Antibody Fv mutants against a phage tail assembly protein

The target is a phage tail assembly protein from Xanthomonadaceae: MNRLTVEGTLKHGLTLEGQAQKDFVLREALAEDLFAAEGDASPDRPMTFRSALLARQLVSLGTYTGPFTLAMIGKLRAADITVLMNKQRELDALGEDEQPGSETA

The starting Fv, with heavy (H:) and light (L:) chains each numbered sequentially, is: VH: QVQLVQSGAEVKKPGSSVKVSCKASGGSIFKYAYHWVRQAPGQGLEWMGGIVKEFDAADYNQRFKGRVTITADESTSTAYMELSSLRSEDTAVYYCARTPTPPNMGSGFGYWGQGTLVTVSS VL: DIVMTQTPLSLSVTPGQPASISCRSSQSLLYQDRETLLHWYLQKPGQSPQLLIYFASKRFSGVPDRFSGSGSGTDFTLKISRVEAEDVGVYYCMQSVQAPFTFGQGTKLEIK

Computed backbone of the complex, before any changes:
């Protein structure tokens, strides 16, 4: 069983070898990703914490396949962070819809 | 083939700073990941941080809590590591290392400098 | 932080005999269901570390084929099929799945 993923395209991206890398794949967060993100940033700083979590959820950005770091996320334009956080919310919604044994028909 | 040549040994007093250089010959520093690893006498290896200059992004081991700064100068093909507020336990050999292919920070460290001994005498 | 535990910490081998070194991580080193970010280094006496194996099982350029790596998830093994005198030194495993990147304690290999 594969983790849930979504795809998207950043508006500006990061430059790699002279070319902007914009197309990304973002995966569903696991509890271990939350624990690890707390090591990088306080949950009381929600933008920084969400960005640290994004670094662990990014599977690829253009031709770059990771690892991604909070420092790399910090180099993205604000519009790109908005794109990523919208996709992060999309994944959260998909994960809730697929909870086994919790259906209320 | 790239060679990494580091600056010479240094003796420092507690509370001061040290800046170690790592010059890359035969290649661009810009698109590769450069890492700093230290080794205290008789001890194992400890990762300090790394940089990819093309992303202008540096990442650090939080054990050092802002005492370490890693930079790179593309025009001289030189990476730098600065460690501030030195203590006697910072006495170690400091290595720079580069990944084999750009910009993969997750690959192994394929090329290593010769090491720089920093001695902090109390 | 991911804890990397090597066993044994010290190993004495007759030349021509095999050697095996174990590395265990406190969590999976599989990155994004793709590559396993586990690497092996040898530090010969008085020298800088050198990369032997990357991505758990791939030999770095110039490394003799008597060195092999295996394992997945949290359990990894470096094998030397026939130990030679030049293989003396300290072997380290390292993970690069997440910062801080962490090394095992090292395994000192000596010749009997």
């Amino acid at each position: 069983m594969n983790r849930l993923t979504v795809e998207g395209t950043l508006k500006h991206g990061l430059t790699l070898e002279g070319q902007a890398q914009k197309d990304f794949v973002l995966r569903e967060a696991l509890a271990e990703d939350l624990f690890a993100a707390e090591g990088d940033a306080s949950p009381d700083r929600p933008m920084t914490f969400r960005s640290a979590l994004l670094a662990r959820q990014l599977v690829s950005l253009g031709t770059y396949t990771g690892p991604f770091t909070l420092a790399m996320i910090g180099k993205l334009r604000a519009a790109d962070i908005t794109v990523l956080m919208n996709k992060q919310r999309e994944l959260d919604a998909l994960g809730e819809d697929e909870q086994p044994g919790s259906e209320t028909a | 083939q790239v060679q990494l040549v580091q600056s010479g040994a240094e003796v420092k007093k507690p509370g001061s700073s040290v800046k170690v250089s790592c010059k890359a010959s035969g290649g661009s520093i810009f698109k590769y990941a450069y890492h700093w690893v230290r080794q205290a006498p008789g001890q194992g290896l400890e990762w300090m941080g790394g940089i990819v200059k093309e992303f202008d992004a540096a990442d650090y081991n939080q054990r050092f809590k802002g005492r370490v700064t890693i930079t790179a100068d593309e025009s001289t093909s030189t990476a730098y590591m600065e460690l501030s507020s030195l203590r006697s336990e910072d006495t170690a050999v400091y290595y720079c290392a580069r990944t084999p292919t750009p910009p993969n920070m997750g690959s192994g460290f394929g090329y290593w400098g010769q090491g720089t001994l920093v001695t902090v005498s109390s | 932080d991911i804890v990397m535990t090597q066993t044994p910490l010290s190993l004495s081998v007759t030349p021509g005999q095999p050697a095996s070194i174990s590395c265990r991580s406190s969590q999976s080193l599989l990155y994004q269901d793709r590559e396993t970010l586990l690497h092996w280094y040898l530090q010969k006496p008085g020298q800088s570390p050198q990369l032997l194996i990357y991505f758990a099982s791939k030999r770095f350029s110039g490394v003799p084929d008597r060195f092999s790596g295996s394992g997945s998830g949290t359990d990894f093994t470096l094998k030397i099929s026939r130990v030679e005198a030049e293989d003396v030194g300290v072997y380290y495993c390292m993970q690069s799945v997440q910062a801080p990147f962490t090394f095992g304690q090292g395994t000192k290999l000596e010749i009997k």

Every structure and outcome here is a computed prediction, and none comes from a binding measurement.

The mutant L:Y31S comes out behind the starting design in the prediction. The CDR-L1 tyrosine lies against G66 and P67 in a target loop, and with serine the model cannot place the Fv reliably. An aromatic ring is a good partner for proline, and serine is probably too small to substitute. The starting design remains the parent.

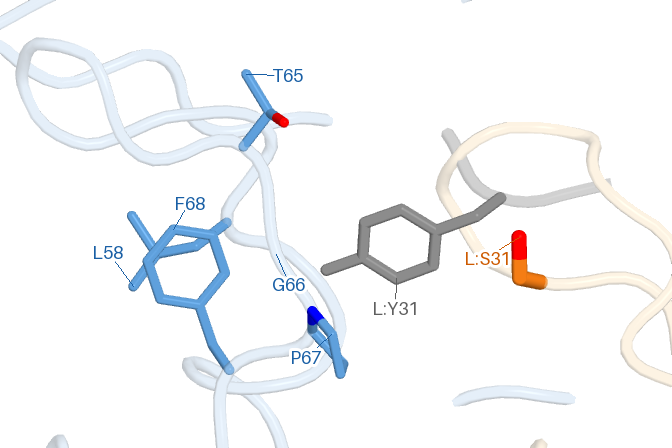
L:Y31S near target L58 and T65 to F68, with the old side chain gray, the new one orange and target residues blue. In every panel, a dashed line is a polar contact in that particular model; the description keeps to bonds found in a majority of the models.

With H:A58V, in CDR-H2, predicted affinity decreases. The alanine only grazes target A71, and the valine mutant has no dependable modelled complex, so the contacts do not explain the loss. Alanine stays.

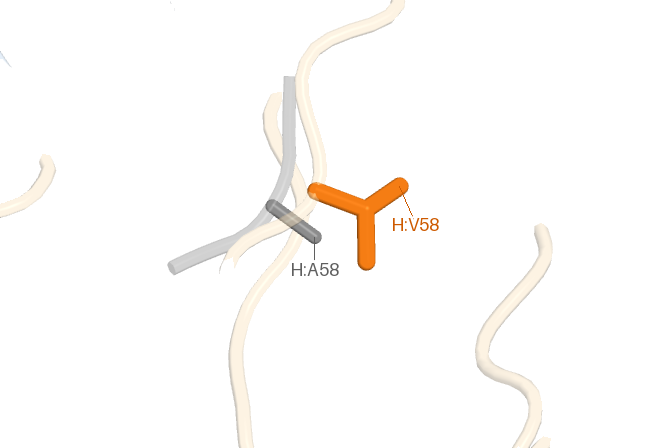
H:A58V, with no target residue close enough to be drawn.

H:N104H makes the Fv far more likely to bind, by the model. The CDR-H3 asparagine only brushes target Y64, G66 and P67, whereas histidine rests against P67. Its flat ring plausibly covers this loop better than a small amide. The gain comes even though H:K31, H:E54 and H:F55 lose contact with target E17, T15 and L14, respectively. This mutant becomes the parent.

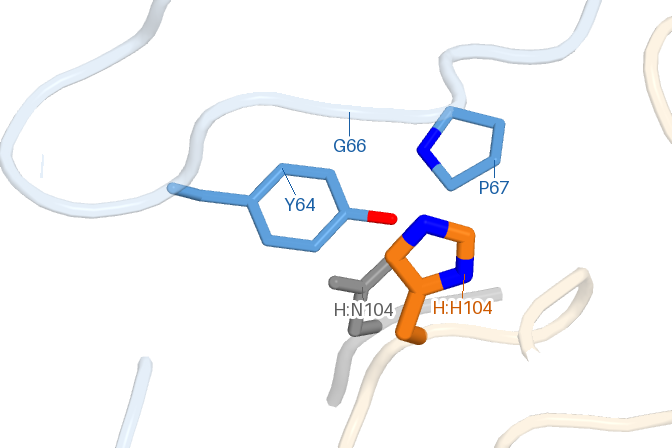
H:N104H with target Y64, G66 and P67.

The double mutant H:A57D, L:R34K falls far behind in the prediction and is dropped. In the parent, H:A57 sits against the target helix at A71 and M72, while L:R34 hydrogen bonds to the backbone of target V59 and T65. The mutant's placement is uncertain. Aspartate may put a charge on a nonpolar patch, and lysine may fail to span both backbone sites, but the two effects cannot be separated.

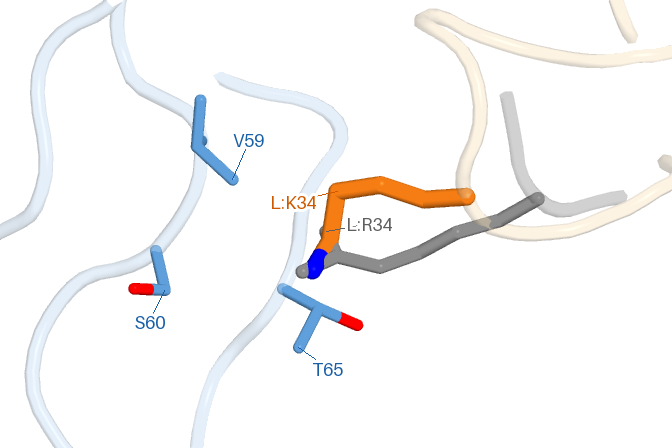
L:R34K with target V59, S60 and T65.

Predicted affinity increases with H:E54F. The CDR-H2 glutamate touches target L16 and hydrogen bonds to the E17 backbone, while phenylalanine reaches across target T15, L16, Q21 and Y64. Nearby, H:F30 gains target L16, H:V52 gains M72, and H:F55 trades L16 for L14. The broader nonpolar contact seems to outweigh the loss of both that hydrogen bond and the salt bridge from H:D56 to target K75. The replacement joins H:N104H in the parent.

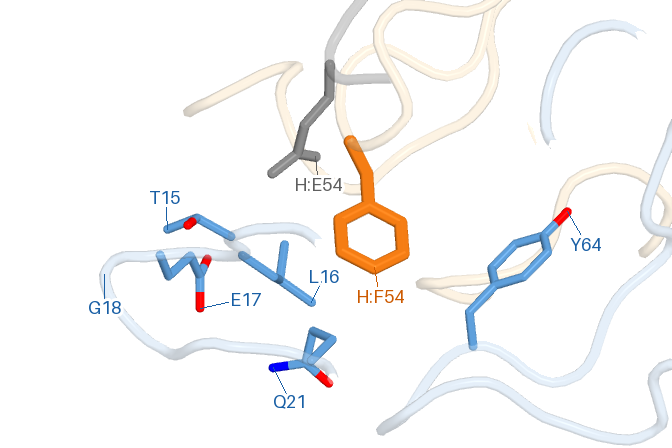
H:E54F with target T15 to G18, Q21 and Y64.

By the model, H:A57V is much less likely to bind. Valine still meets target A71 and M72 and adds K75, but H:D59 loses its hold on target T69, and L:Q98 its hydrogen bond to target R56. A branched side chain against the helix may wedge the partners out of alignment, so that one added contact costs others elsewhere. The parent keeps alanine.

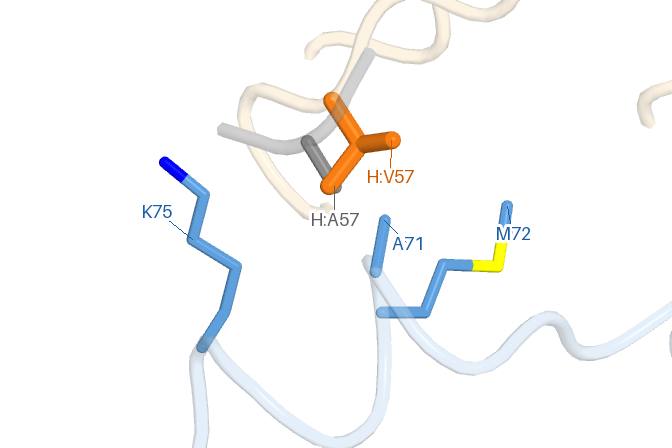
H:A57V with target A71, M72 and K75.

L:Q32N brings a large decrease in predicted affinity. Both amides hydrogen bond to target R27 and the L58 backbone, and both lie against R27 and V59. Only glutamine also bonds to the backbone of target R56. Asparagine, one methylene shorter, apparently cannot reach all these partners at once, and glutamine is retained.

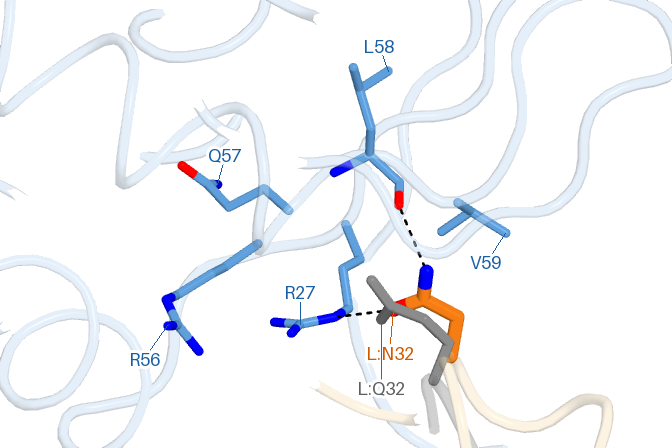
L:Q32N with target R27 and R56 to V59.

Together, H:F55I and H:A57W come out far behind the parent in the prediction. H:F55 normally nestles among target L14, L61, Y64, F68 and M72, with H:A57 alongside on A71 and M72. The model finds no convincing arrangement for the mutant. Isoleucine may underfill the hydrophobic site, and tryptophan may crowd a position where even valine is costly. Neither is kept.

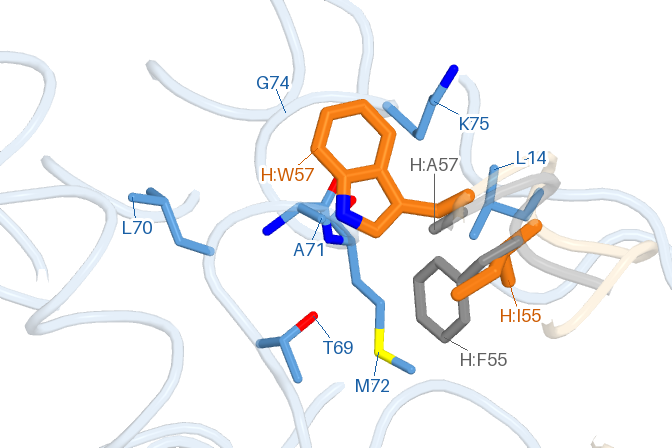
H:F55I and H:A57W laid onto the parent's pose, with target L14, T69 to M72, G74 and K75.

The mutant carrying H:V52L and H:M105P is far less likely to bind, by the model. In the parent, H:V52 touches target M72 and H:M105 touches target T69, but the mutant's contacts cannot be assigned with confidence. Leucine adds bulk, while proline shortens the side chain and restricts the CDR-H3 backbone. Either could be responsible, and the parent is unchanged.

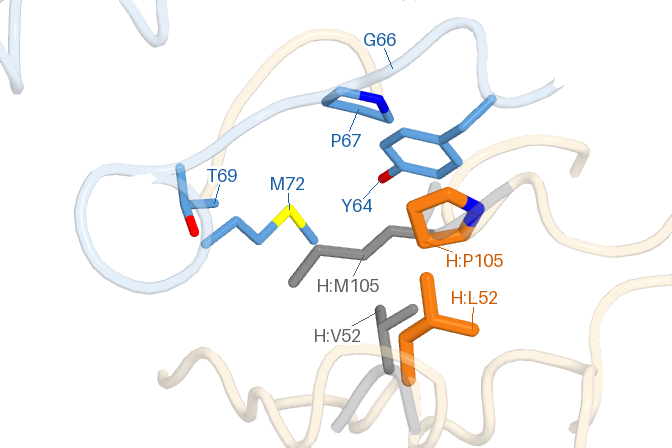
H:M105P and H:V52L with target Y64, G66, P67, T69 and M72.

Predicted affinity decreases sharply for H:D59Y. The CDR-H2 aspartate sits against target T69 and hydrogen bonds to it, and with tyrosine no reliable complex emerges. The ring is probably too large for a spot where a short carboxylate can meet the threonine. Aspartate stays.

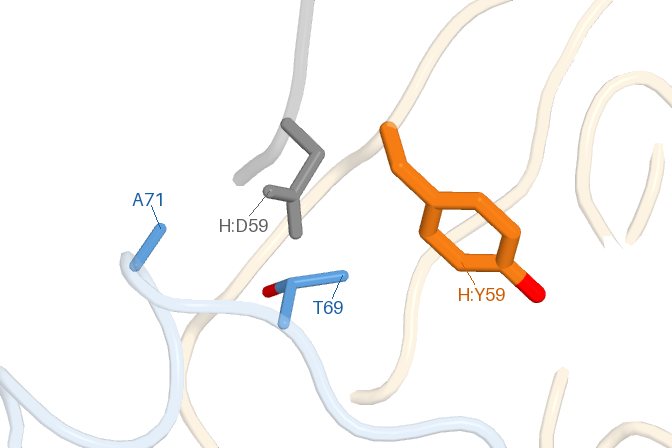
H:D59Y with target T69 and A71.

L:R34N lands far behind in the prediction and is set aside. Arginine extends from CDR-L1 to the backbone of target V59 and T65, whereas asparagine makes no persistent contact. A long side chain with several hydrogen bond donors seems necessary to bridge these two sites.

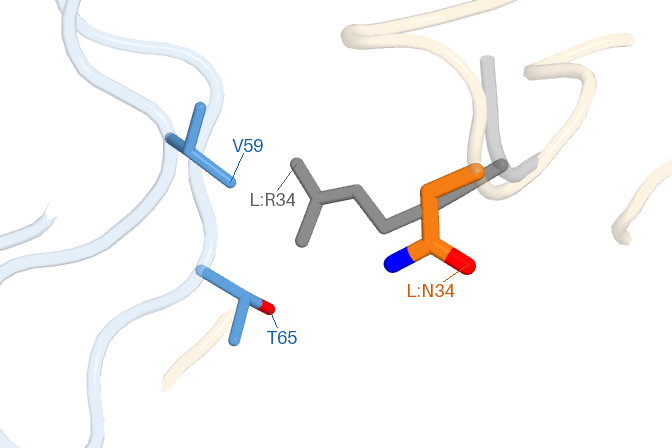
L:R34N with target V59 and T65.

Next door, L:D33G leaves the Fv less likely to bind, by the model. The aspartate touches target M1 in the parent and forms a salt bridge with target R3 in the starting design. Glycine holds no lasting contact and may also loosen CDR-L1. The replacement is not carried forward.

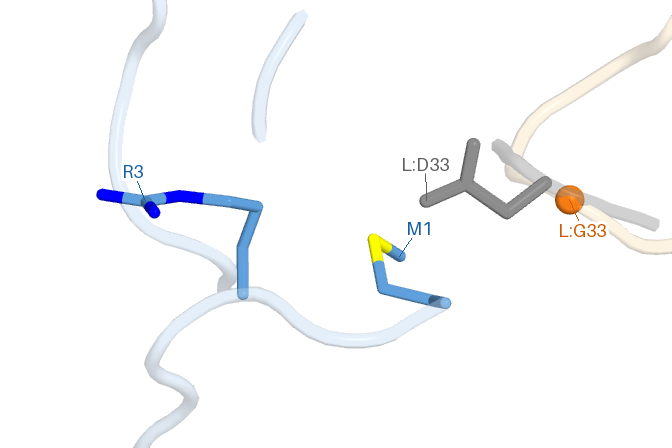
L:D33G with target M1 and R3.

Combining H:P103L with L:A99L gives a large increase in predicted affinity. H:L103 keeps the proline's contacts with target T63 and Y64, adds L16, and forms a backbone-to-backbone hydrogen bond with target T65. Unlike proline, leucine has a backbone NH and more conformational freedom, either of which could permit that bond. In CDR-L3, L:L99 reaches target T69, where alanine has no regular contact. H:K31 and H:M105 also gain target L16 and P67, respectively, while L:Y31 loses a hydrogen bond to the target F68 backbone. The credit cannot be divided, and both replacements enter the parent.

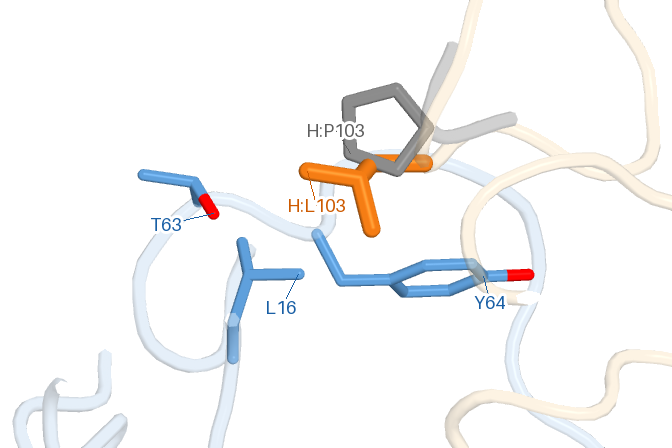
H:P103L with target L16, T63 and Y64.

On its own, H:F55I comes out behind this new parent in the prediction. Isoleucine retains target Y64 and M72 but no longer reaches L14, L61 or F68. H:F30 and H:K31 lose target L16, and H:F54 loses L14. New contacts from H:H104, H:M105 and L:Y31 along target P67 to T69 evidently do not compensate. Hydrophobicity alone appears insufficient without the ring's reach, so phenylalanine stays.

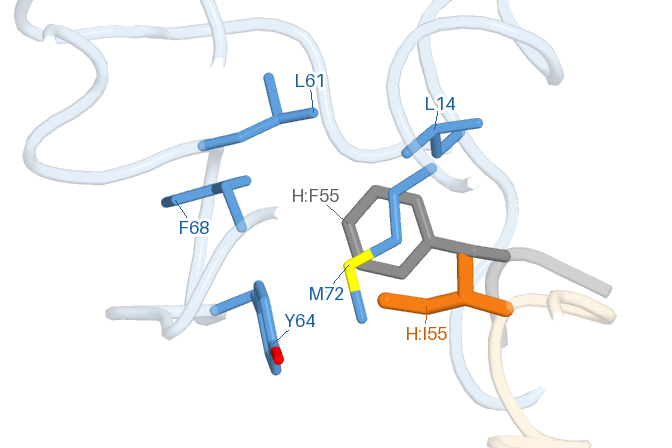
H:F55I with target L14, L61, Y64, F68 and M72.

With H:H104N and L:S96W, the Fv is much less likely to bind, by the model. Histidine lies against target T65 and G66 in this parent, while asparagine only skims T65. Tryptophan makes fuller contact with target P67 than serine does, but L:L37 loses P67 and H:M105 loses target M72. The loss agrees with the earlier preference for histidine, though crowding by tryptophan may contribute. The parent stands.

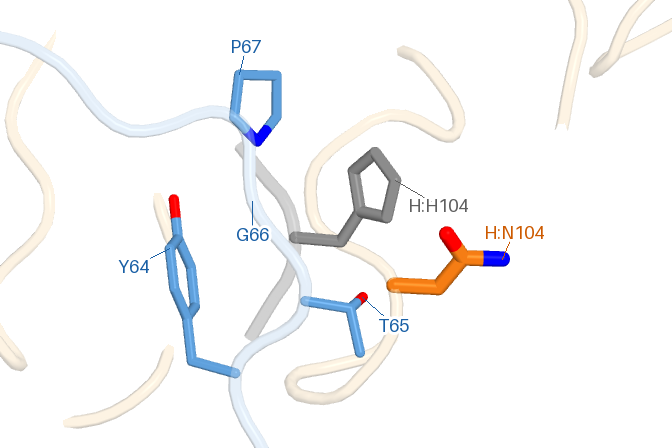
H:H104N with target Y64 to P67.

The best design overall carries H:E54F, H:P103L, H:N104H and L:A99L. It comes out far ahead of the start in the prediction, with a confidently modelled interface: VH: QVQLVQSGAEVKKPGSSVKVSCKASGGSIFKYAYHWVRQAPGQGLEWMGGIVKFFDAADYNQRFKGRVTITADESTSTAYMELSSLRSEDTAVYYCARTPTPLHMGSGFGYWGQGTLVTVSS VL: DIVMTQTPLSLSVTPGQPASISCRSSQSLLYQDRETLLHWYLQKPGQSPQLLIYFASKRFSGVPDRFSGSGSGTDFTLKISRVEAEDVGVYYCMQSVQLPFTFGQGTKLEIK

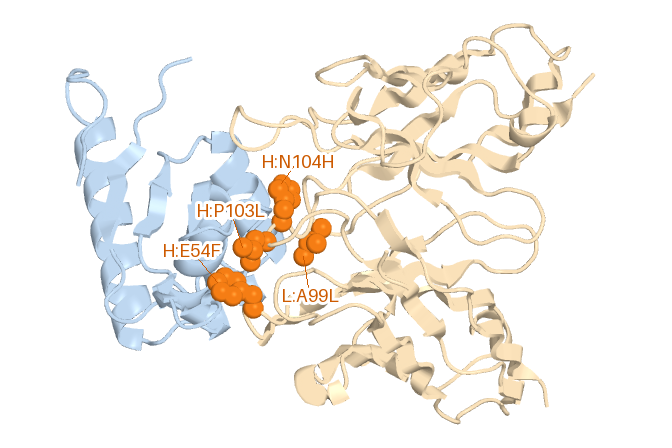
The whole final complex, with the target pale blue, the binder pale orange and side chains that differ from the start as orange spheres.

The predictions favor a binder that covers the target's nonpolar surface around L14, L16, Y64 and M72 with aromatic rings, here H:F54 and H:F55. Along the target loop from T63 to T69 they favor the rings of H:H104 and L:Y31, together with H:L103 and L:L99, leucines tested only as a pair. Polar contacts call for side chains of matching length: L:Q32 for target R27 and the R56 and L58 backbone, L:R34 for the V59 and T65 backbone, H:D59 for T69, and L:D33 near the target's N terminus.

The changes to avoid, by the model, are shortening the contacting CDR-L1 side chains, trading the H:F55 ring for a smaller branched group, and adding bulk at H:A57, H:A58 or H:D59, where CDR-H2 runs beside target T69 and the helix bearing A71 and M72.